User: A phenylalanine lies in the middle of a helical site on the target, a bacterial protein of the arsenate reductase group in the glutaredoxin family.

The target sequence is: MLRSLLMTRVSQVCHCAFCIDANALRLAQRSGGMAKVEAVATWRDSTLFSDQERAALAYAEAVSATPPVVDDALKAALRHHFSEQAITEMTSLLAFQNLSARFNAALDIPSQGLCVMPGEKHDA

The starting minibinder, 92 residues long, is: GLKLIIKAALKAYRSGIDQILSAIKDKKLRRTVFSLLKEEAKFNLFDIADAYKNADPGLKKAVEKIKDIMEKGFFDNGDKLPSFKEIDDYFN

Co-folded model of the target and the binder:
Amino acid sequence: MLRSLLMTRVSQVCHCAFCIDANALRLAQRSGGMAKVEAVATWRDSTLFSDQERAALAYAEAVSATPPVVDDALKAALRHHFSEQAITEMTSLLAFQNLSARFNAALDIPSQGLCVMPGEKHDA
Amino acid sequence: GLKLIIKAALKAYRSGIDQILSAIKDKKLRRTVFSLLKEEAKFNLFDIADAYKNADPGLKKAVEKIKDIMEKGFFDNGDKLPSFKEIDDYFN
Repeated sequence: MLRSLLMTRVSQVCHCAFCIDANALRLAQRSGGMAKVEAVATWRDSTLFSDQERAALAYAEAVSATPPVVDDALKAALRHHFSEQAITEMTSLLAFQNLSARFNAALDIPSQGLCVMPGEKHDA
Repeated sequence: GLKLIIKAALKAYRSGIDQILSAIKDKKLRRTVFSLLKEEAKFNLFDIADAYKNADPGLKKAVEKIKDIMEKGFFDNGDKLPSFKEIDDYFN
């Protein structure tokens, strides 16, 4: 479930409408509804996310920024919630999603319209 | 077209997965990460193929064939990834 949350957030940061659609559907399926899907882009304003999920979301945004900046405070928050193995797995998934989302957005891969979200962009 | 996009994505994904794995020295963790990355790659590539089918239903048979090629050539390849040449050959 955390995995789908992170993949959705990276897709949003990269502005990949195709990726947002596909990953939001998976997040909705894994979380049992649309509540987290609708809140993920503005997670800081929501009470739906645990401290662990909030640390992971902050990390997803930091890794996906240009340039990426993962400061010491964020590293400490991650180590508080996650093992070294889990952080490596998360980082690998985040890096890969940046690769795929940027590829899809750059090549205008068609969105399927699987999971409509407010403010969703359809261009890539 | 679809075939060109899928070939390019497979090569990019192969390279990206190798790059990520090269930074992981622990053999057990590297195998776990490899499995996770293959699963994400499969989701993304199958979703791309389905997006093309959704946009053009005339591509249904081509999408089915391409998914079979990706499964047998890329994802059911044990602890290995195909070379760029092998990826090109899958579609010839």

How do they meet?

Expert: That residue is target F96, surrounded by Y13, I17 and I20 from the binder's first helix and L37, E40 and A41 from its second. Target R3, R26 and E89 add charge to the site. All structures and outcomes here come from computation, not from measured binding. Each round is compared with the incumbent, the best design so far, and residues belong to the binder unless marked as the target's.

User: Round 1 is I5K+E40V. I5 grazes target F103, L107 and I109, while E40 forms a salt bridge with target R3 and rests on target M7 and F96. Is the predicted effect on affinity positive, negative or null?

Expert: Negative. K5 stays marginal. V40 meets target M7, L93 and F96 but cannot pair with the arginine. That loss is a plausible cause, though the two replacements are not separated.

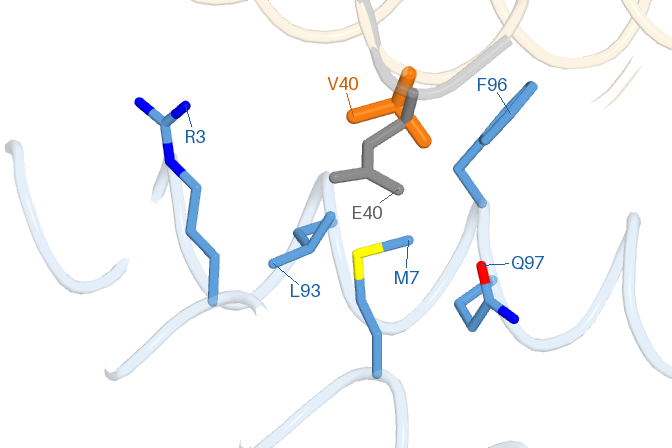
E40V beside target R3, M7, L93, F96 and Q97, with the old side chain gray, the new one orange and the target blue. These views use one predicted model apiece and draw its polar contacts as dashes; a bond that most other predictions lack is treated as absent in the text.

User: Take E39Y+F43P, both in helix 2. E39 pairs with target R3, and F43 leans on target R26. Which is predicted to bind more strongly, variant or incumbent?

Expert: The incumbent. Y39 only brushes target R3 and R30, and P43 hardly reaches target R26. Both arginines lose a partner, and proline, lacking a backbone NH, may also disturb the helix.

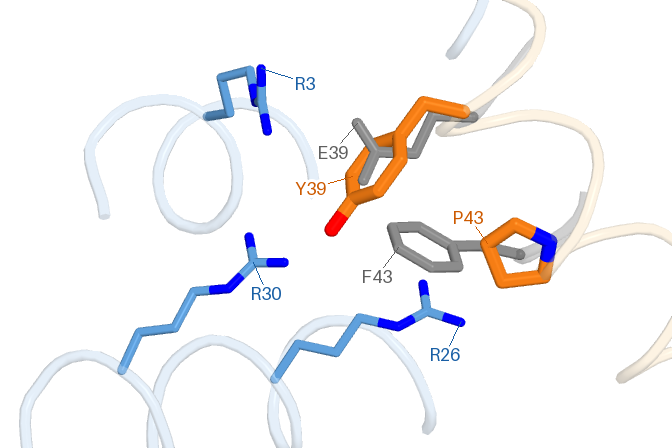
E39Y+F43P with target R3, R26 and R30.

User: In L29A+N44Q, the leucine starts against target Q85, T88 and E89, and the asparagine hydrogen-bonds to target S100. Is this modelled as favourable or unfavourable for binding?

Expert: Neither; it looks neutral. A29 loses steady contact, while the longer Q44 bonds to both target Q97 and S100. A gain may be offsetting a loss. The incumbent stays.

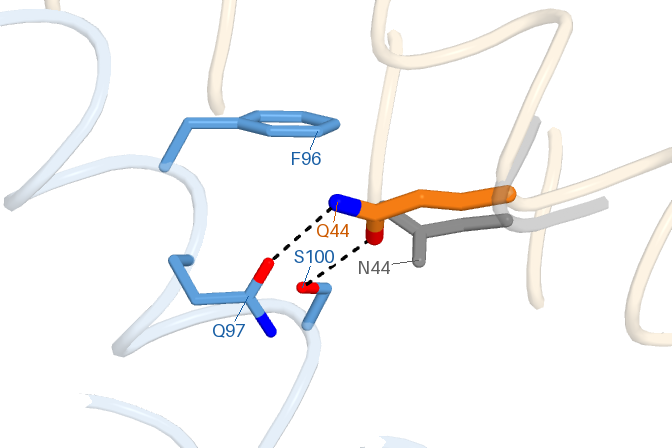
N44Q with target F96, Q97 and S100.

User: Round 4 is L36Y+F43N. L36 touches target E89 and makes a backbone hydrogen bond with target R3; F43 lies on target R26. What effect on affinity is expected?

Expert: A negative one. Y36 and N43 keep the contacts with target E89 and R26, but the backbone bond goes. The small polar asparagine may cover the arginine less well than a ring, though either replacement could be responsible.

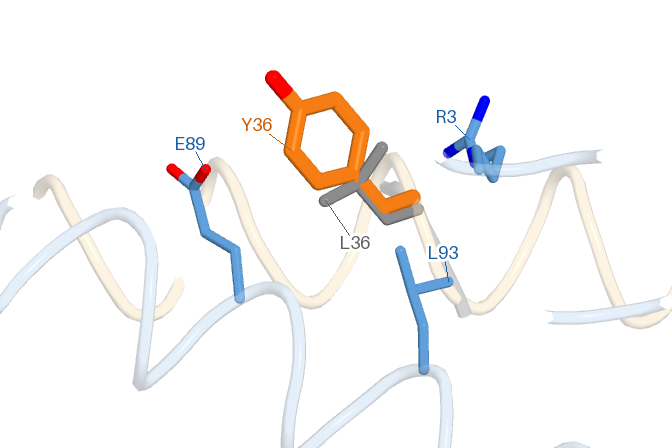
L36Y with target R3, E89 and L93.

User: How does Y13Q+K27P rank against the incumbent in predicted binding? Y13 sits against target F96, L99 and S100, while K27, early in helix 2, has no lasting target contact.

Expert: They look equivalent, so neither replacement is kept. Q13 retains only target F96, P27 stays clear, and A12 now reaches target F103. The tyrosine's broader contact seems dispensable.

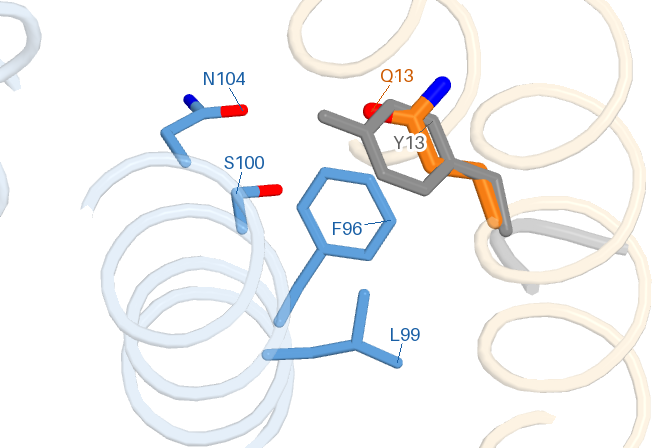
Y13Q with target F96, L99, S100 and N104.

User: A9I+Y13F alters helix 1, where A9 faces target F103 and Y13 covers target F96, L99 and S100. Is the prediction favourable or unfavourable?

Expert: Strongly unfavourable. The binder cannot be placed reliably on the target, so there are no new contacts to interpret. Crowding by the branched isoleucine is one guess.

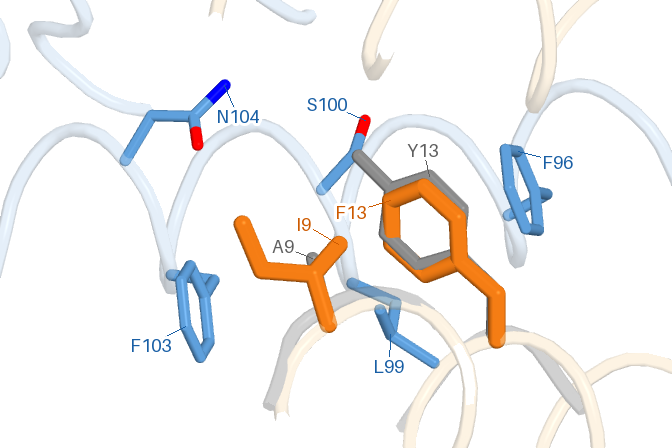
A9I+Y13F with target F96, L99, S100, F103 and N104.

User: Y13F+L36V removes that same tyrosine's hydroxyl and shortens the leucine beside target R3 and E89. Is the computed effect positive, negative or null?

Expert: Negative. F13 keeps the tyrosine's neighbours, whereas V36 touches target L93 in place of the leucine's partners. Valine's shorter reach and poorer fit in helices may matter, but its share is not isolated.

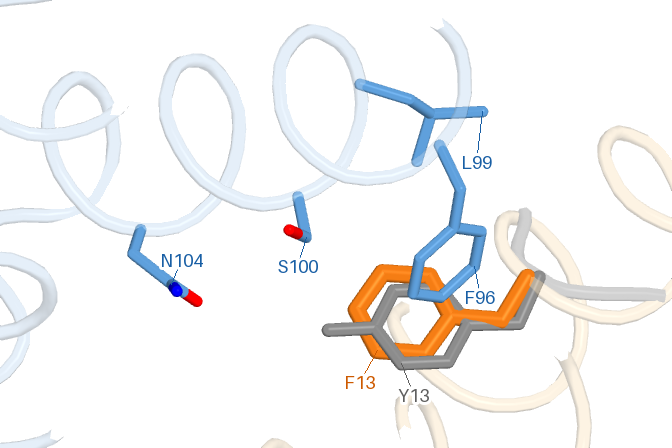
Y13F with target F96, L99, S100 and N104.

User: E39Y+E40K replaces both glutamates that pair with target R3; E40 also contacts target M7 and F96. Which design is expected to bind more strongly?

Expert: The incumbent, by a wide margin. Y39 has no stable partner. K40 still meets target F96 and hydrogen-bonds to target N23, but puts a positive charge near target R26. Trading salt bridges for repulsion probably explains the drop.

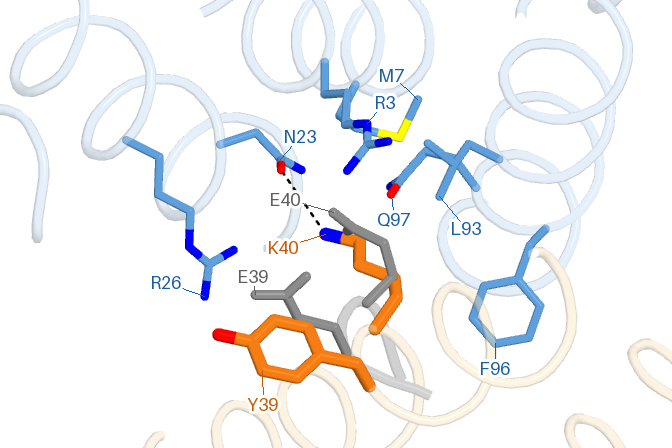
E39Y+E40K with target R3, M7, N23, R26 and F96.

User: Round 9 is D47N alone. This helix 2 aspartate rests on target F18 and forms a salt bridge with target R26. Is the replacement predicted to be favourable or unfavourable?

Expert: Strongly favourable, and the variant becomes the incumbent. N47 keeps target F18 and exchanges the salt bridge for hydrogen bonding to target Q112, partly through backbone. F43 also gains target A22. An amide can donate hydrogen bonds where a carboxylate cannot, which probably suits the loop carrying target Q112. Meanwhile, target R26 finds a charged partner in E40.

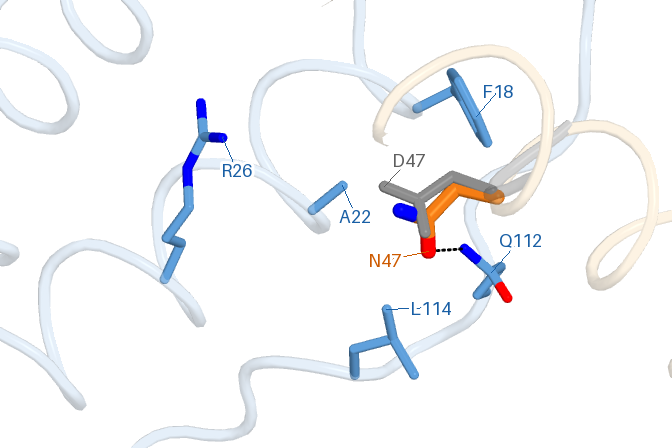
D47N with target F18, A22, R26, Q112 and L114.

User: Now consider E40A+A51I. E40 bridges target R3 and R26 while touching target M7 and F96, and A51 meets target Q112. Which way does modelled affinity move, if at all?

Expert: Sharply down. I51 spreads over target F18, P110 and Q112, but A40 keeps only target F96, and E39 loses its salt bridge too. The missing charge pairs likely outweigh any added packing.

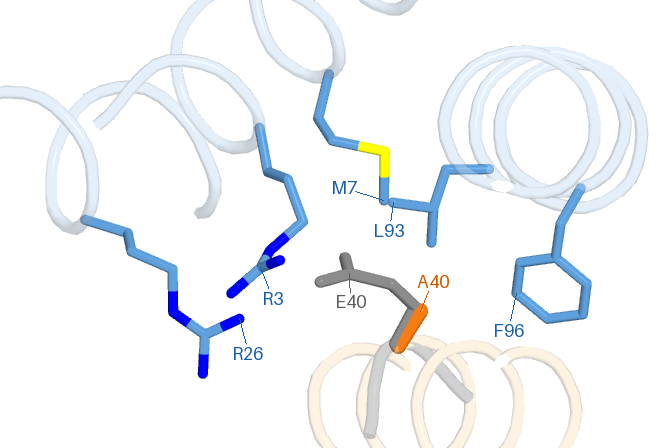
E40A with target R3, M7, R26, L93 and F96.

User: A9F+A41Q enlarges the alanines facing target F103 and F96, respectively. Does the prediction rank variant or incumbent higher?

Expert: The incumbent, by far. F9 reaches target S100, F103 and N104, and Q41 stays on target F96. The contacts alone do not explain this; larger side chains may keep the helices from seating closely.

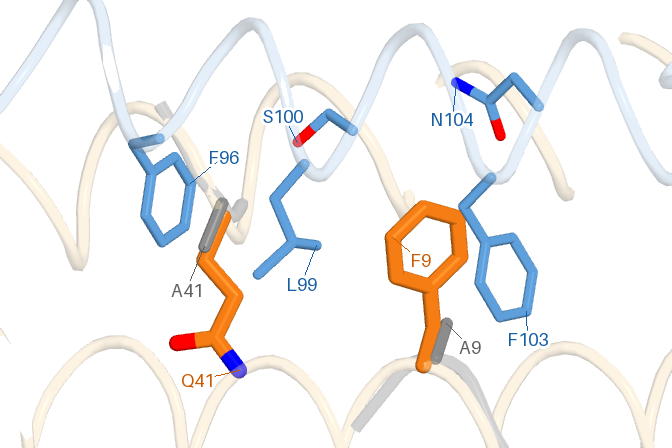
A9F+A41Q with target F96, L99, S100, F103 and N104.

User: Round 12 is Y13Q+T32K. Y13 lies across target F96, L99 and S100, and T32 in helix 2 just skims target E89. Is this computed to help or hinder binding?

Expert: It is predicted to help, and both replacements carry forward. K32 forms a salt bridge with target E89, Q13 keeps target F96, and A12 gains target F103. The charge pair is an attractive explanation, since Y13Q+K27P looks neutral in round 5, but T32K is not tested alone.

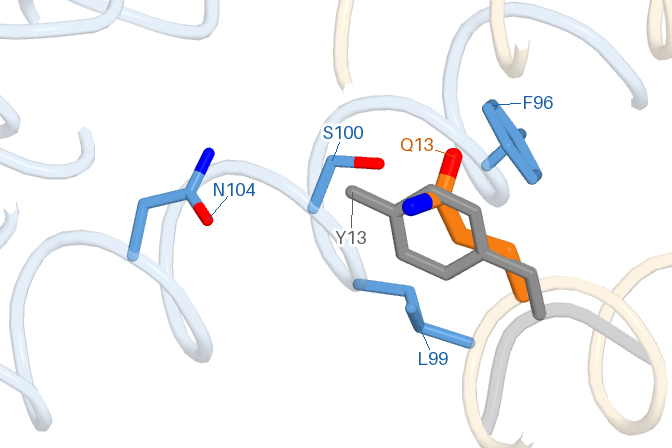
Y13Q with target F96, L99, S100 and N104.

User: L29G+E40N replaces the leucine on target Q85, T88 and E89 and the glutamate between target R3 and R26. Is the expected effect positive, negative or null?

Expert: Strongly negative. G29 scarcely reaches target Q85, and N40 holds only target F96. The salt bridges from K32 and E39 disappear as well. Lost charge pairing probably contributes, and glycine may loosen helix 2.

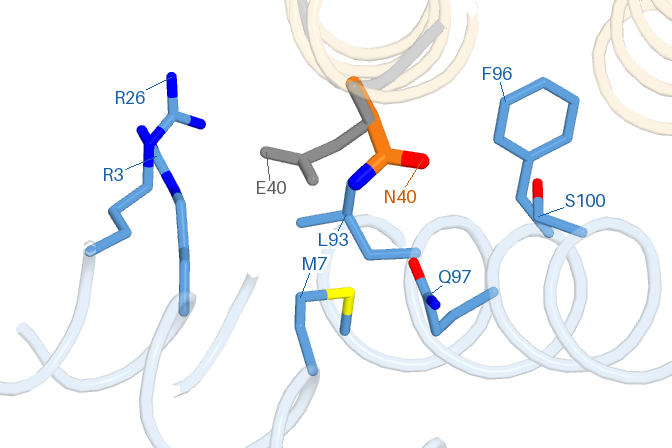
E40N with target R3, M7, R26, L93 and F96.

User: G73L+Y90A falls in helices 3 and 4, and neither original residue has a persistent target contact. Which design is modelled as the stronger binder?

Expert: The variant appears stronger and becomes the incumbent. L73 and A90 also stay off the target, although Q13 gains a hydrogen bond to target S100. Direct contacts do not explain the result. Both new residues suit helices, so an effect on the binder's own fold is possible.

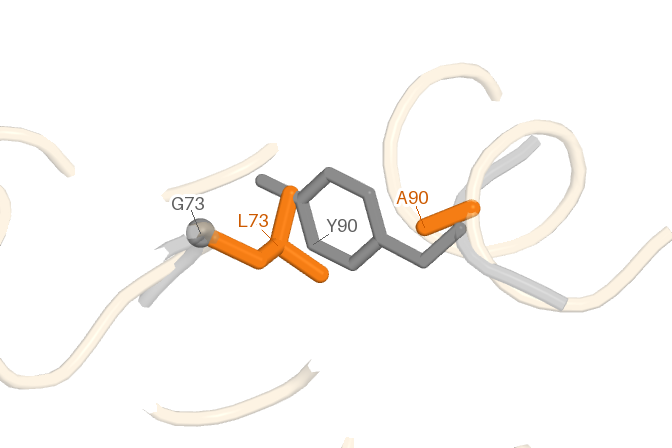
G73L+Y90A, with no target residue near enough to be drawn.

User: L29F puts a ring where leucine contacts target Q85, T88 and E89. Is that favourable or unfavourable for predicted binding?

Expert: Unfavourable. F29 keeps those partners, but I24 loses target T88, V33 loses target E89, and L36 loses target L93. The ring may prop this end of the binder away from the target helix.

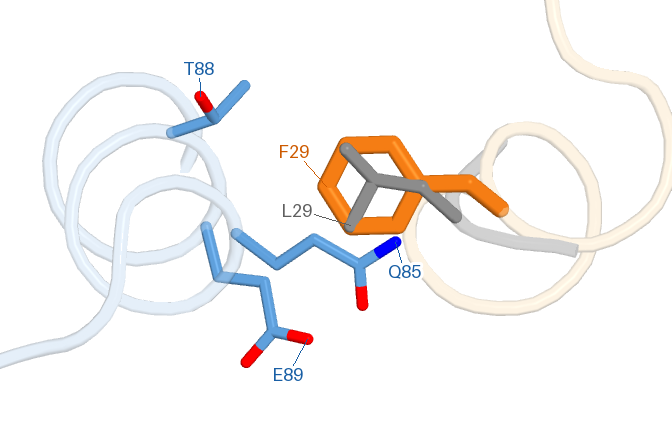
L29F with target Q85, T88 and E89.

User: Round 16 is A9Y+N47D. A9 touches target F103, while N47 rests on target F18 and bonds to target Q112. What is the computed effect on affinity?

Expert: Strongly negative. Y9 meets target F103 and hydrogen-bonds to target S100, but A12 loses its contact. D47 abandons target Q112 for target R26, which E40 no longer bridges. Undoing round 9 probably costs something, and bulk at position 9 may add to it.

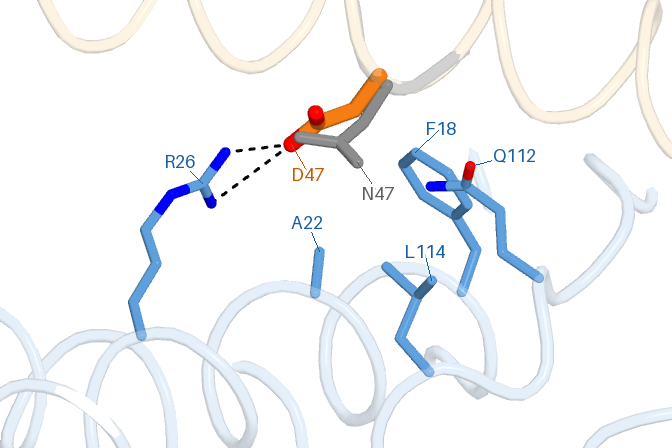
N47D with target F18, A22, R26, Q112 and L114.

User: A9F by itself changes only the alanine against target F103. How does it rank against the incumbent in predicted strength?

Expert: Far below. F9 contacts target S100, F103 and N104, yet A12 loses target F103, N44 its bond to target N104, and I48 its contact with target I109. Here the cost belongs to a single replacement. The space seems sized for a small side chain, which also fits the rounds with isoleucine and tyrosine.

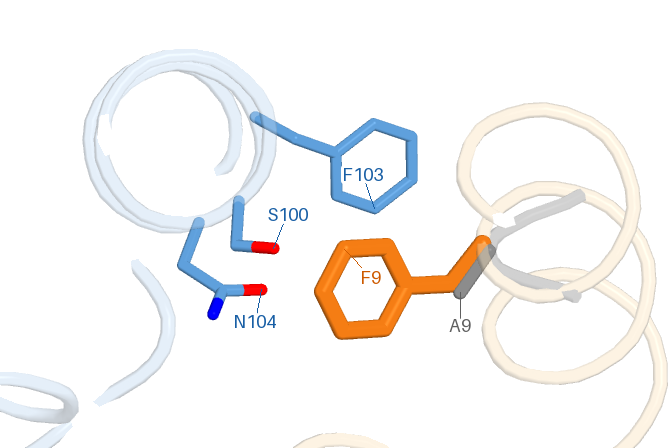
A9F with target S100, F103 and N104.

User: In F43A+D50E, the phenylalanine starts across target A22, N23 and R26, and the aspartate only grazes target Q112. Is the modelled outcome favourable or unfavourable?

Expert: Strongly unfavourable. A43 has no sustained contact, E50 remains peripheral, and N47 loses its hydrogen bonding to target Q112. The ring may both cover the target helix and position N47, although a contribution from D50E cannot be excluded.

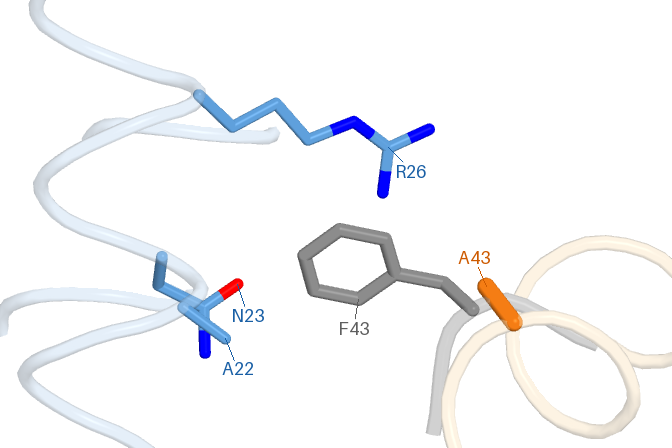
F43A with target A22, N23 and R26.

User: Which design comes out best overall?

Expert: The incumbent from round 14, carrying Y13Q+T32K+D47N+G73L+Y90A. It is predicted to bind far better than the start, and its interface is modelled with confidence.

Its sequence is: GLKLIIKAALKAQRSGIDQILSAIKDKKLRRKVFSLLKEEAKFNLFNIADAYKNADPGLKKAVEKIKDIMEKLFFDNGDKLPSFKEIDDAFN

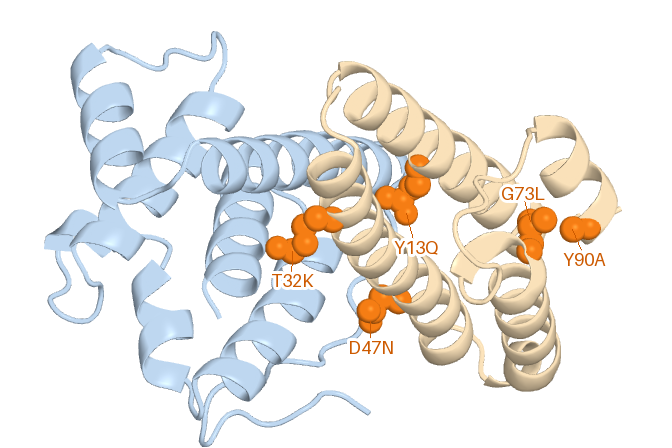
The whole final complex, with the target pale blue, the binder pale orange and side chains that differ from the start as orange spheres.

User: What does this target want from a binder?

Expert: The predictions favour a hydrophobic centre, with I17, I20, L37 and A41 around target F96, and a low surface of A8, A9 and A12 against target F103. Position 13 need not be aromatic, since glutamine serves there.

Around that centre they favour complementary charges: glutamate at 40 between target R3 and R26, another at 39 beside target R3, and probably lysine at 32 opposite target E89. Helix 2 also does best, among the residues tried, with leucines at 29 and 36, phenylalanine at 43 and asparagine at 47. That neutral amide, bonding to target Q112, is the clearest single gain. Away from the interface, L73 and A90 are favoured as a pair, for uncertain reasons.

The predictions argue directly against a bulky ring at 9 or 29 and aspartate at 47. On the less direct evidence of paired replacements, they also argue against removing the acids at 39 and 40 or the ring at 43. A larger side chain that touches more of the target can still lower predicted affinity, apparently when its neighbours lose their own hold.